# Building a Nanobody Interface on a Bacterial Toxin, One Mutation at a Time

The target is a toxin from the bacterium *Jannaschia aquimarina*, and the chain shown may be only one domain of it. The binder is a nanobody, a single antibody domain that usually reaches its target through three variable loops, CDR1, CDR2 and CDR3. Every structure and every outcome described here was computed, and none was measured in a laboratory.

Target sequence: MGERWTLTQRAEGDLADIWRFGVRKWSIEQADRYQDAILDVLDMLGRHPGIAPRRDHLLPGLRAFPHASHVIFYRATDPDRGGIEILRIGHGRQDWSALIR

Starting design: EVQLVESGGGVVQPGGSLRLSCAASGSIDNPEMMAWYRQAPGKQRELVALITSLDKTLSADSVKGRFTISRVNAKDTVYLQMNSLRPEDTALYYCYMNEAVNHGFEFYWGQGTLVTVSS

The two are predicted to dock like this:
Amino acid sequence: MGERWTLTQRAEGDLADIWRFGVRKWSIEQADRYQDAILDVLDMLGRHPGIAPRRDHLLPGLRAFPHASHVIFYRATDPDRGGIEILRIGHGRQDWSALIR
Amino acid sequence: EVQLVESGGGVVQPGGSLRLSCAASGSIDNPEMMAWYRQAPGKQRELVALITSLDKTLSADSVKGRFTISRVNAKDTVYLQMNSLRPEDTALYYCYMNEAVNHGFEFYWGQGTLVTVSS
Repeated sequence: MGERWTLTQRAEGDLADIWRFGVRKWSIEQADRYQDAILDVLDMLGRHPGIAPRRDHLLPGLRAFPHASHVIFYRATDPDRGGIEILRIGHGRQDWSALIR
Repeated sequence: EVQLVESGGGVVQPGGSLRLSCAASGSIDNPEMMAWYRQAPGKQRELVALITSLDKTLSADSVKGRFTISRVNAKDTVYLQMNSLRPEDTALYYCYMNEAVNHGFEFYWGQGTLVTVSS
């Protein structure tokens, strides 16, 4: 379970909100599949924490990885061992400086 | 205004190869990631492969060893070389590029090119 990524309380809420939106917009089955796809991306980011560019001017160590219509905001927890903390998952056209605050 | 135009899709037999191309119709000033996604009927759009502005690449486990993403550094063109194609690779393949802007990203999607792998 404690893989290479963890979620903040805000990121857990974000993921839940995305799932609830998907249920309303599509179906429970499609919302589940989209959530699984996000989790697979989190696994990949945990294995490759440096794949996304740094956004240090917004938050030291912050990285942002766009996936579909969303952006996953994260930081490495230890640059040597590959773990990450998922800070937020927001829509890609949101003002991400406001989102991170 | 930027538009992505994919080409190279088609019908191919299992085990065959295709090369997809994607070119931007305008300039992308600060490209950070270029990628190929695919969407099979009834499924969510999924990431197939990506390449960053530093030429770091990743591929989905389902295509690792068979598909290779590449790009031309001086141009906004990305390729997907697809080898050892299987029927489960049948999908609409979308080009994706992003550009970092102040306070966010601009995202660009192509309209998709169809790949059908069948006997």

Residues are numbered sequentially along each chain, so the nanobody numbers do not follow an antibody numbering scheme.

The site on the target was largely apolar at its center, where a strand carried F65, P66, H67, V71 and F73. Helix residues Q30, R33, Y34, M44 and R47 lay on one side, and the loop residues I51, P53, R55 and H57 on another. Arginines and histidines gave the rim its polar character.

In the starting design, binder residue E32 in CDR1 packed against the target's P53 and formed a salt bridge with its R55. In CDR2, L50, T52 and L58 covered the target's I51, with L50 also reaching F65. In CDR3, F105 and F107 both lay against P66. Framework residues G42 and Q44 added contacts near the target's R33.

Each trial below introduced one or two mutations into the best design so far and was compared with that design.

## Trial 1: L58M and F107P

Two binder residues changed together. L58, in CDR2, had packed against the target's M44, H48 and I51. F107, in CDR3, had packed against P66 and G92. The mutations put methionine at 58 and proline at 107.

The pair came out behind in the prediction, and the starting design remained the best design so far. Neither new side chain could be placed with confidence, so no contacts could be read for them. Proline lacks the aromatic ring that phenylalanine had offered to P66, which may have contributed, but the trial could not separate the two mutations.

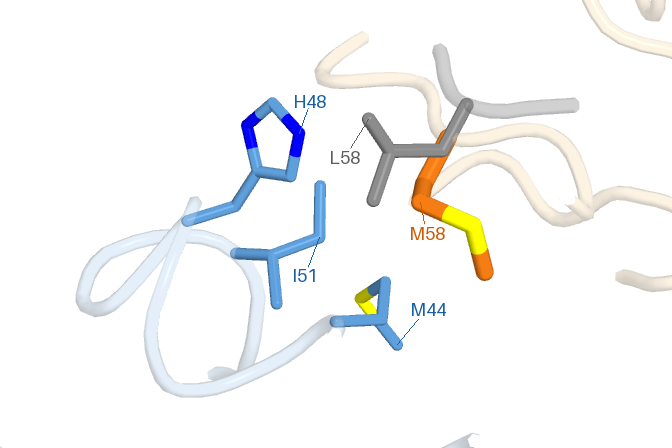
Close-up of L58M, with the old side chain in gray, the new one in orange and target residues M44, H48 and I51 in blue. Each close-up shows one of several predicted models, with close polar atoms joined by dashes; the description keeps to bonds found in a majority of the models.

## Trial 2: E106Q

E106, in CDR3, sat near the target's R93 without making a firm contact. The mutation to glutamine kept a similar size and removed the negative charge.

The predicted effect was neutral, and the best design so far stayed in place. Q106 hovered near R93 much as the glutamate had. With so little contact before or after, the lost charge probably had little to act on.

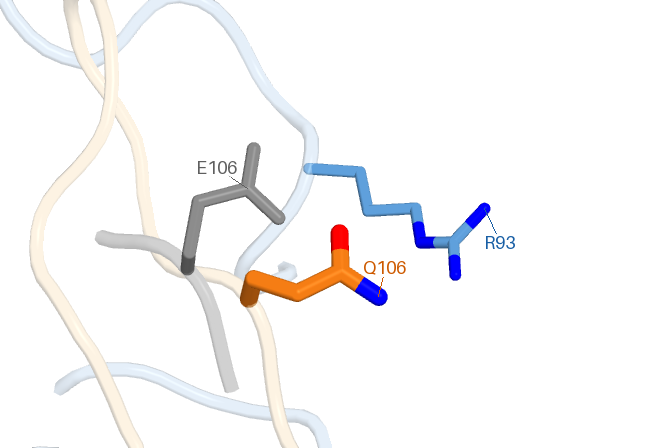
Close-up of E106Q beside target residue R93.

## Trial 3: L58K

This trial returned to L58, the CDR2 leucine resting on the target's M44, H48 and I51, and changed it alone. Lysine replaced an apolar side chain with a long, positively charged one.

L58K was expected to reduce affinity, and it was not carried forward. The model gave no dependable position for the lysine. A likely reason is that a charged group is a poor partner for the apolar side chains of M44 and I51.

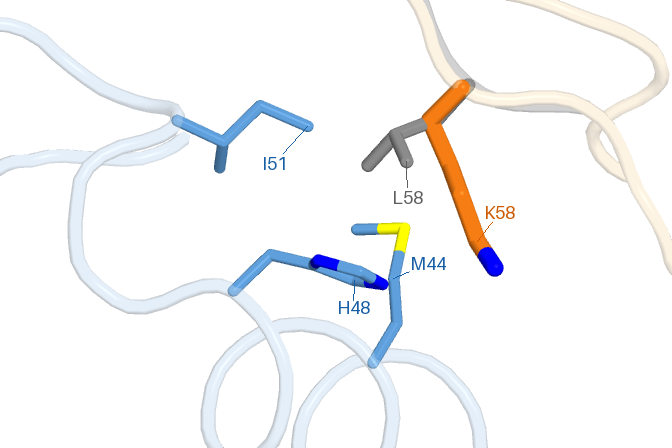
Close-up of L58K with target residues M44, H48 and I51.

## Trial 4: T52S

T52, in CDR2, packed against the target's I51. Serine kept the hydroxyl group and dropped a methyl.

In silico, the mutant performed on a par with the best design so far, which was kept. S52 was modelled with a side-chain hydrogen bond to the backbone of I51 in place of the packing. The gain of one modest contact may have offset the loss of another.

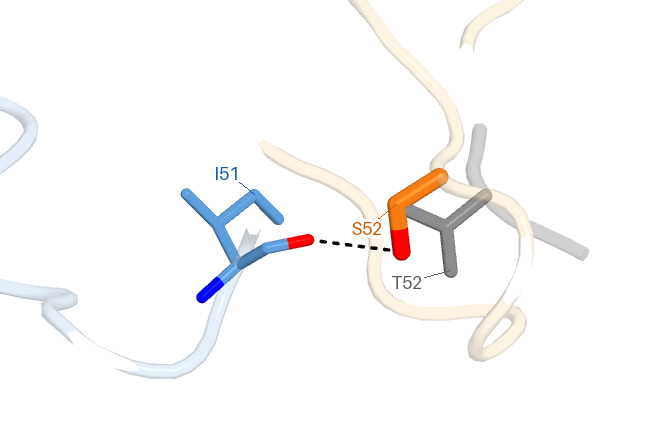
Close-up of T52S at target residue I51.

## Trial 5: T52N and H103D

T52 changed again, this time to asparagine, while H103 in CDR3 became aspartate. T52 had packed on the target's I51. H103 had lain close to Q94, D95, W96 and S97 without settling firmly on any of them.

Together the mutations made no appreciable difference to the prediction, and the best design so far was unchanged. There were new contacts all the same: N52 hydrogen-bonded through its side chain to the backbone of I51, D103 hydrogen-bonded to H57, and the binder's L47 packed on M44. Why these additions brought no predicted gain was not clear from the contacts.

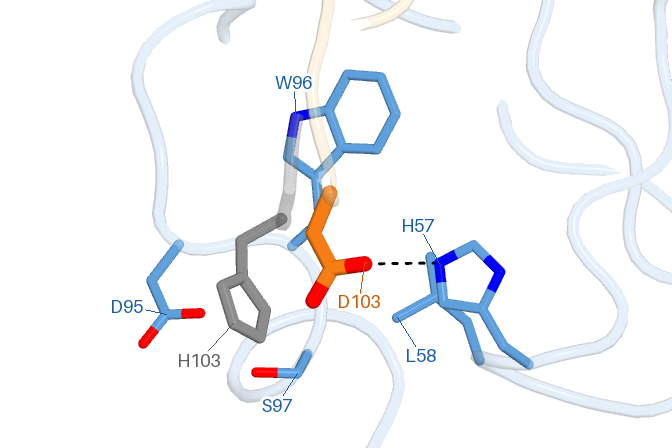
Close-up of H103D with target residues H57, L58, D95, W96 and S97.

## Trial 6: H103Q

Here H103 was changed by itself, to glutamine, which is polar but uncharged. The histidine's neighbors on the target were again Q94, D95, W96 and S97, all only loosely approached.

The result was level with the best design so far, which stayed as it was. Q103 had the same neighbors and held them just as loosely. One weakly engaged polar side chain had apparently stood in for another.

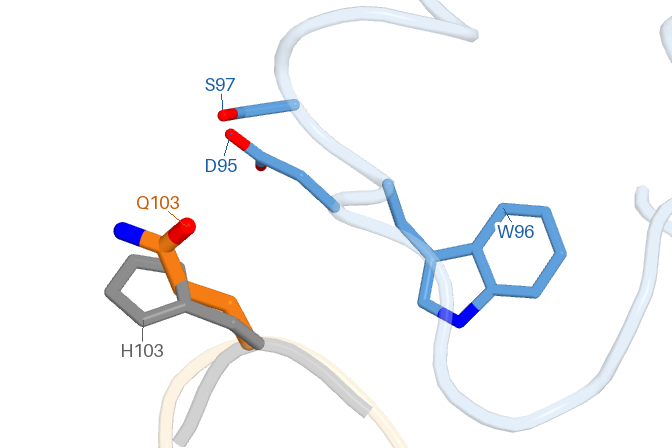
Close-up of H103Q near target residues D95, W96 and S97.

## Trial 7: T52R

Arginine now took the place of T52, the small CDR2 residue packed against the target's I51. It brought far more length and a positive charge.

T52R underperformed in silico and was dropped. The arginine had no reliable modelled position. Its size and charge probably suited the spot beside apolar I51 poorly, whereas the small polar serine had been tolerated there.

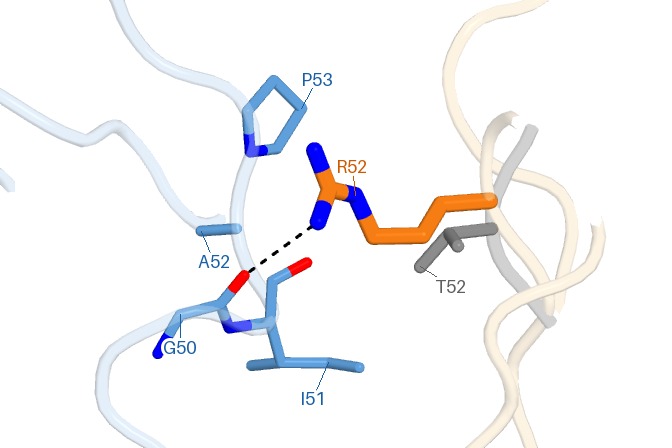
Close-up of T52R with target residues G50, I51, A52 and P53.

## Trial 8: G104N

G104, in CDR3, came near the target's W96 but made no real contact. Asparagine gave this position a polar side chain.

The prediction barely moved, and the best design so far was retained. N104 approached G92, R93, Q94, D95 and W96 without engaging any of them firmly. More neighbors did not amount to a better interface, probably because none became a solid contact.

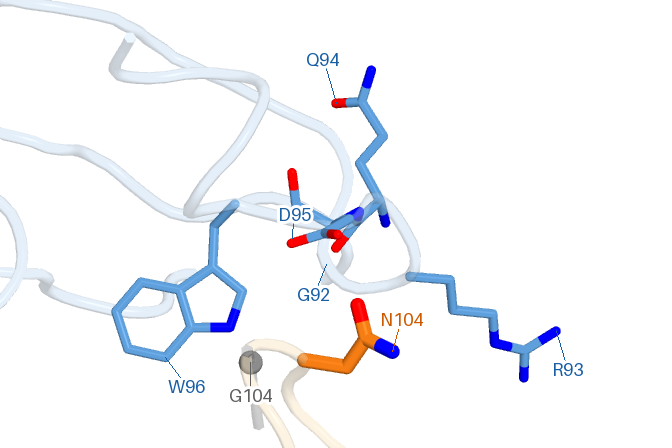
Close-up of G104N with target residues G92, R93, Q94, D95 and W96.

## Trial 9: N98A

N98, near the start of CDR3, skimmed the target's P66. Alanine removed its polar amide and left only a methyl group.

This mutation came out far ahead in the prediction, and N98A became part of the best design so far. A98 packed against P66. Elsewhere, the binder's Y37 gained a hydrogen bond to H67 and packed on it, and L50 reached M44. A small apolar side chain probably suited apolar P66 better than a polar amide did.

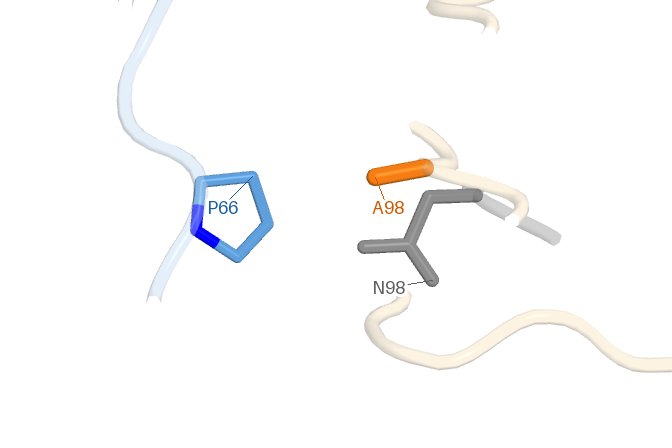
Close-up of N98A against target residue P66.

## Trial 10: F105V

F105, in CDR3, packed against the target's A64, P66, V71 and W96, and its backbone hydrogen-bonded to the backbone of G92. Valine stayed apolar but was smaller and had no ring.

F105V was expected to reduce affinity, so the phenylalanine was kept. The backbone hydrogen bond survived, but V105 packed only on G92 and W96. The smaller side chain probably gave up too much apolar contact with A64, P66 and V71.

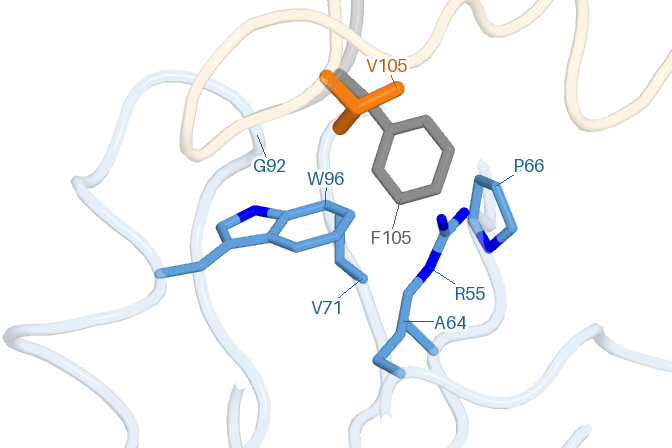
Close-up of F105V with target residues R55, A64, P66, V71, G92 and W96.

## Trial 11: E32Q and H103D

Two mutations came together. In CDR1, E32 had formed a salt bridge with the target's R55, and glutamine would remove its charge. In CDR3, H103 had sat loosely near Q94, D95 and W96, and aspartate would add a charge.

The pair outperformed the best design so far in silico, and both mutations were carried forward. Q32 lost the salt bridge and only grazed P53. D103 hydrogen-bonded to H57, packed on L58, and formed a hydrogen bond to R55 through its backbone. F105 gained packing on R55 and lost it on W96. The new contacts at 103 may have outweighed the lost salt bridge, though the two effects were never separated.

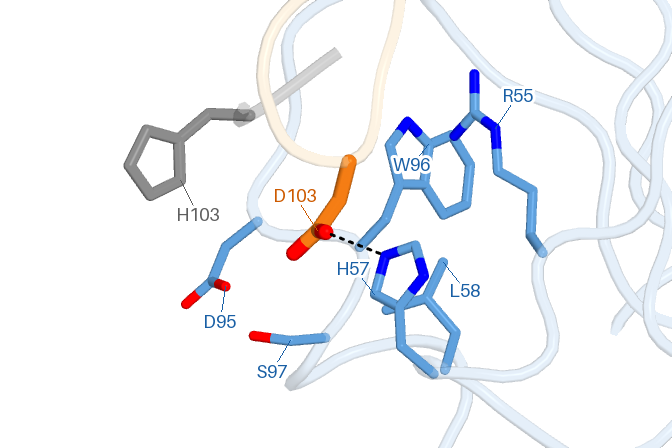
Close-up of H103D with target residues R55, H57, L58, D95, W96 and S97.

## Trial 12: V101W and F107K

V101, in CDR3, had no steady contact with the target. F107 packed on P66, S69 and G92. The first became tryptophan and the second lysine.

The predicted effect was strongly negative, and neither mutation was kept. W101 hydrogen-bonded to R55 through its backbone, and the side chain of K107 hydrogen-bonded to the backbone of A68 and H70. D103, however, lost its hydrogen bonds to R55 and H57 and was left near the like-charged D95, while T52 lost its bond to the backbone of I51. The loss of these polar contacts may explain the drop, but the blame could not be divided between the mutations.

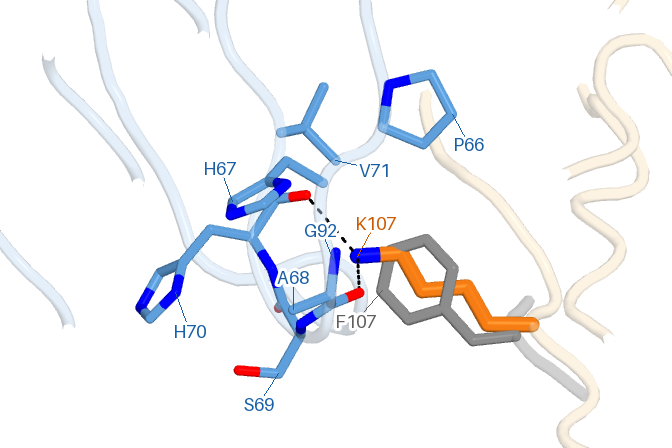
Close-up of F107K with target residues P66, H67, A68, S69, H70, V71 and G92.

## Trial 13: D103W

D103, by now aspartate, hydrogen-bonded to the target's H57, packed on L58, and bonded to R55 through its backbone. Tryptophan exchanged its charge for a large aromatic ring.

The mutant came out behind in the prediction, and D103 stayed. W103 did pack on H57, L58, D95 and S97, but the hydrogen bond to H57 was gone. G42 also lost its backbone bond to R33, and F105 and F107 each lost a contact. The added ring probably did not make up for the lost polar contacts.

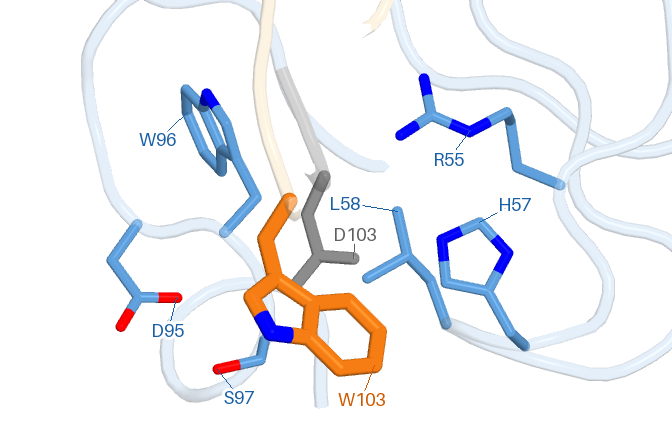
Close-up of D103W with target residues R55, H57, L58, D95, W96 and S97.

## Trial 14: L54E

L54, in CDR2, packed against the target's P53. Glutamate replaced this apolar side chain with a negatively charged one.

L54E was expected to enhance affinity, and it joined the best design so far. Yet E54 made no steady contact with the target. Q32 gained a hydrogen bond to R55, while T52 lost its bond to the backbone of I51 and F105 lost its packing on R55. These mixed changes did not clearly explain the gain.

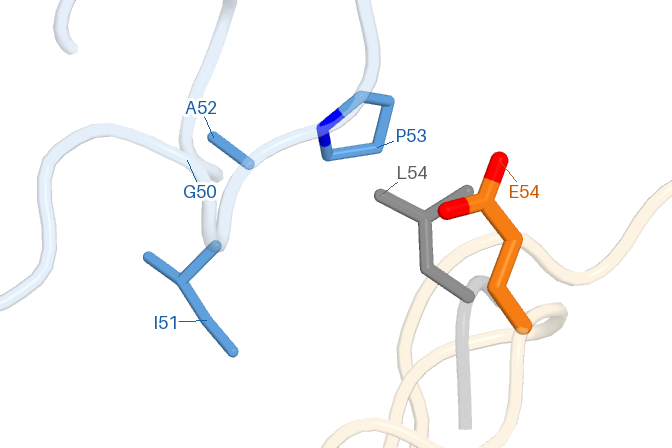
Close-up of L54E with target residues G50, I51, A52 and P53.

## Trial 15: Y96S

Y96, at the base of CDR3, packed on the target's A68 and hydrogen-bonded to its backbone through the side chain. Serine kept a hydroxyl group on a much shorter side chain.

The prediction turned against this mutation, and the tyrosine was retained. S96 had no lasting contact with the target, and F107 exchanged its packing on G92 for packing on A68. Serine was probably too small to replace what tyrosine had supplied.

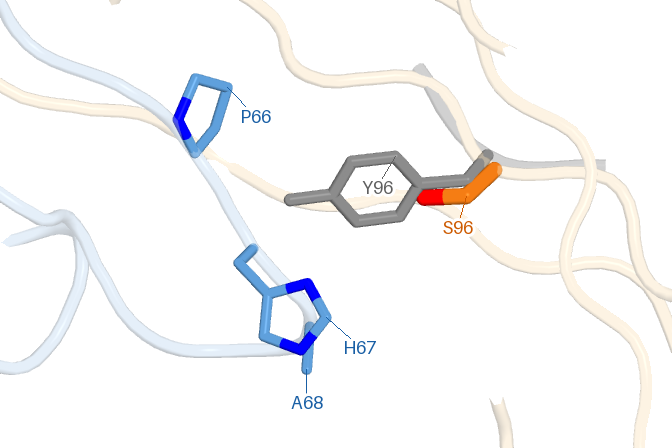
Close-up of Y96S with target residues P66, H67 and A68.

## Trial 16: A98N

This mutation put back the asparagine that the starting design had carried at position 98. The alanine it replaced packed against the target's P66.

A98N came out far behind in the prediction, and the alanine was kept. N98 only brushed P66. Y96 and F105 gained some packing, but Q32 lost its hydrogen bond to R55, and Y37 and Y96 lost theirs to the backbone of A68. As before, a polar amide was probably a poor match for P66.

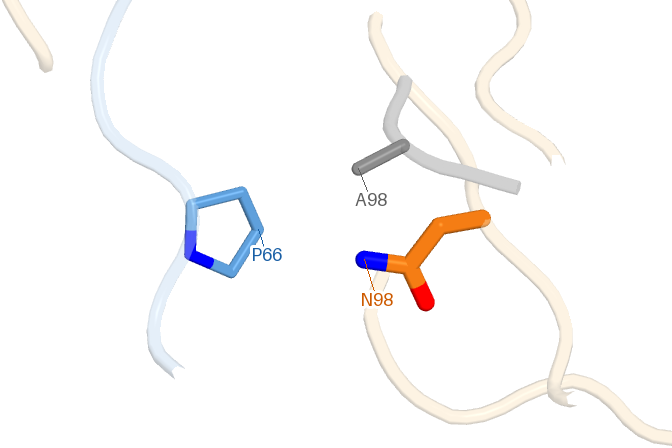
Close-up of A98N at target residue P66.

## Trial 17: T52I and G104W

T52 packed on the target's I51, and G104 hydrogen-bonded to R55 through its backbone. Isoleucine and tryptophan made both positions larger and more apolar.

Together they underperformed in silico, and the best design so far did not change. I52 packed more widely, on I51, A52, P53 and F65, and W104 packed on R93. Against that, the backbone bonds from G104 and D103 to R55 disappeared, and D103 ended up near like-charged D95. Those losses may have outweighed the extra packing, but neither mutation was isolated.

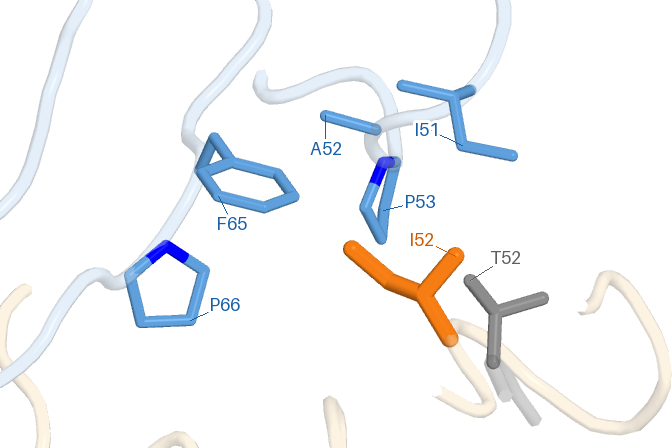
Close-up of T52I with target residues I51, A52, P53, F65 and P66.

## Trial 18: A100Y and G104T

A100, in CDR3, passed close to the target's R55 without a firm contact, while G104 again supplied its backbone hydrogen bond to R55. Tyrosine replaced the alanine and threonine the glycine.

The predicted effect was negative, and both mutations were set aside. Y100 packed on R55 and H57 and hydrogen-bonded to H57, and T104 packed on R93. In exchange, G104 and D103 lost their backbone bonds to R55, D103 lost its packing on L58, and Q32 lost its packing on P53. Disruption around R55 may again have cost more than the new contacts returned, with the two mutations' shares unknown.

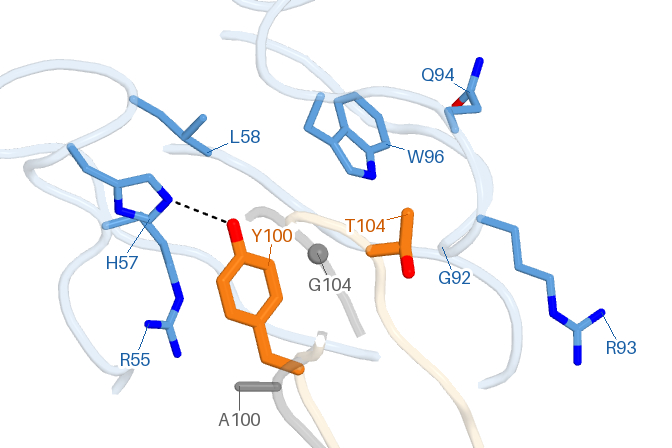
Close-up of G104T and A100Y with target residues R55, H57, L58, G92, R93, Q94 and W96.

## The best design overall

The best design overall was the one reached in trial 14, carrying E32Q, L54E, N98A and H103D. It came out far ahead of the starting design in the prediction, with a confidently modelled interface.

Final design: EVQLVESGGGVVQPGGSLRLSCAASGSIDNPQMMAWYRQAPGKQRELVALITSEDKTLSADSVKGRFTISRVNAKDTVYLQMNSLRPEDTALYYCYMAEAVNDGFEFYWGQGTLVTVSS

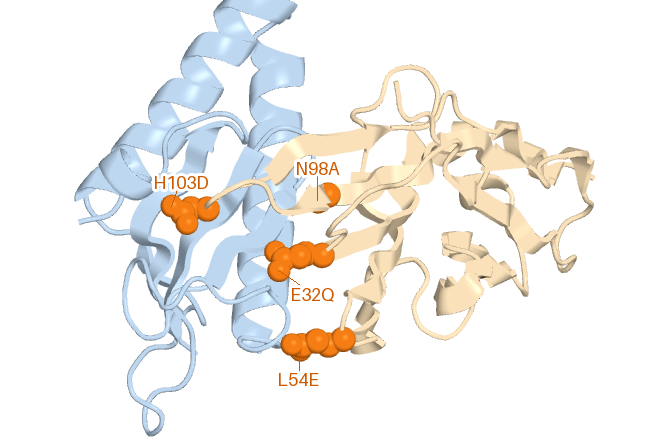
The whole final complex, with the target in pale blue, the binder in pale orange, and the side chains that differ from the start shown as orange spheres.

## What this target wants from a binder

The predictions favored an apolar core in CDR3 set against the target's P66 and its neighbors. Position 98 gave the clearest lesson: alanine was strongly preferred to asparagine whichever way the change was made, so a small apolar side chain is the choice there. Position 105 called for phenylalanine, since valine alone was worse. Tyrosine suited position 96, where it combined packing on A68 with a hydrogen bond. Phenylalanine also looked worth keeping at 107, though both replacements were tried alongside other mutations.

In CDR2, position 58 favored leucine over M44, H48 and I51. Lysine was worse by itself, while methionine was tested only with a partner. Position 52 tolerated small polar residues but not arginine. Isoleucine there remained unresolved.

Around R55 and H57, the predictions favored polar contacts. Aspartate at 103 was part of a winning pair, and replacing it with tryptophan was harmful, yet its first appearance, beside T52N, had brought no gain. Glutamine at 32 shared that doubt, because it was never tested alone. Glycine at 104 was best left in place: asparagine was neutral in an early background, and the larger tryptophan and threonine appeared only in losing pairs. Glutamate at 54 helped on its own, for reasons the contacts did not reveal.

The things to avoid were charge against the apolar patch at M44 and I51, a polar amide against P66, and bulky CDR3 additions that cost the hydrogen bonds to R55 and H57. Several trials gained contacts and still fell behind, so the predictions favored keeping well-matched contacts over simply collecting more.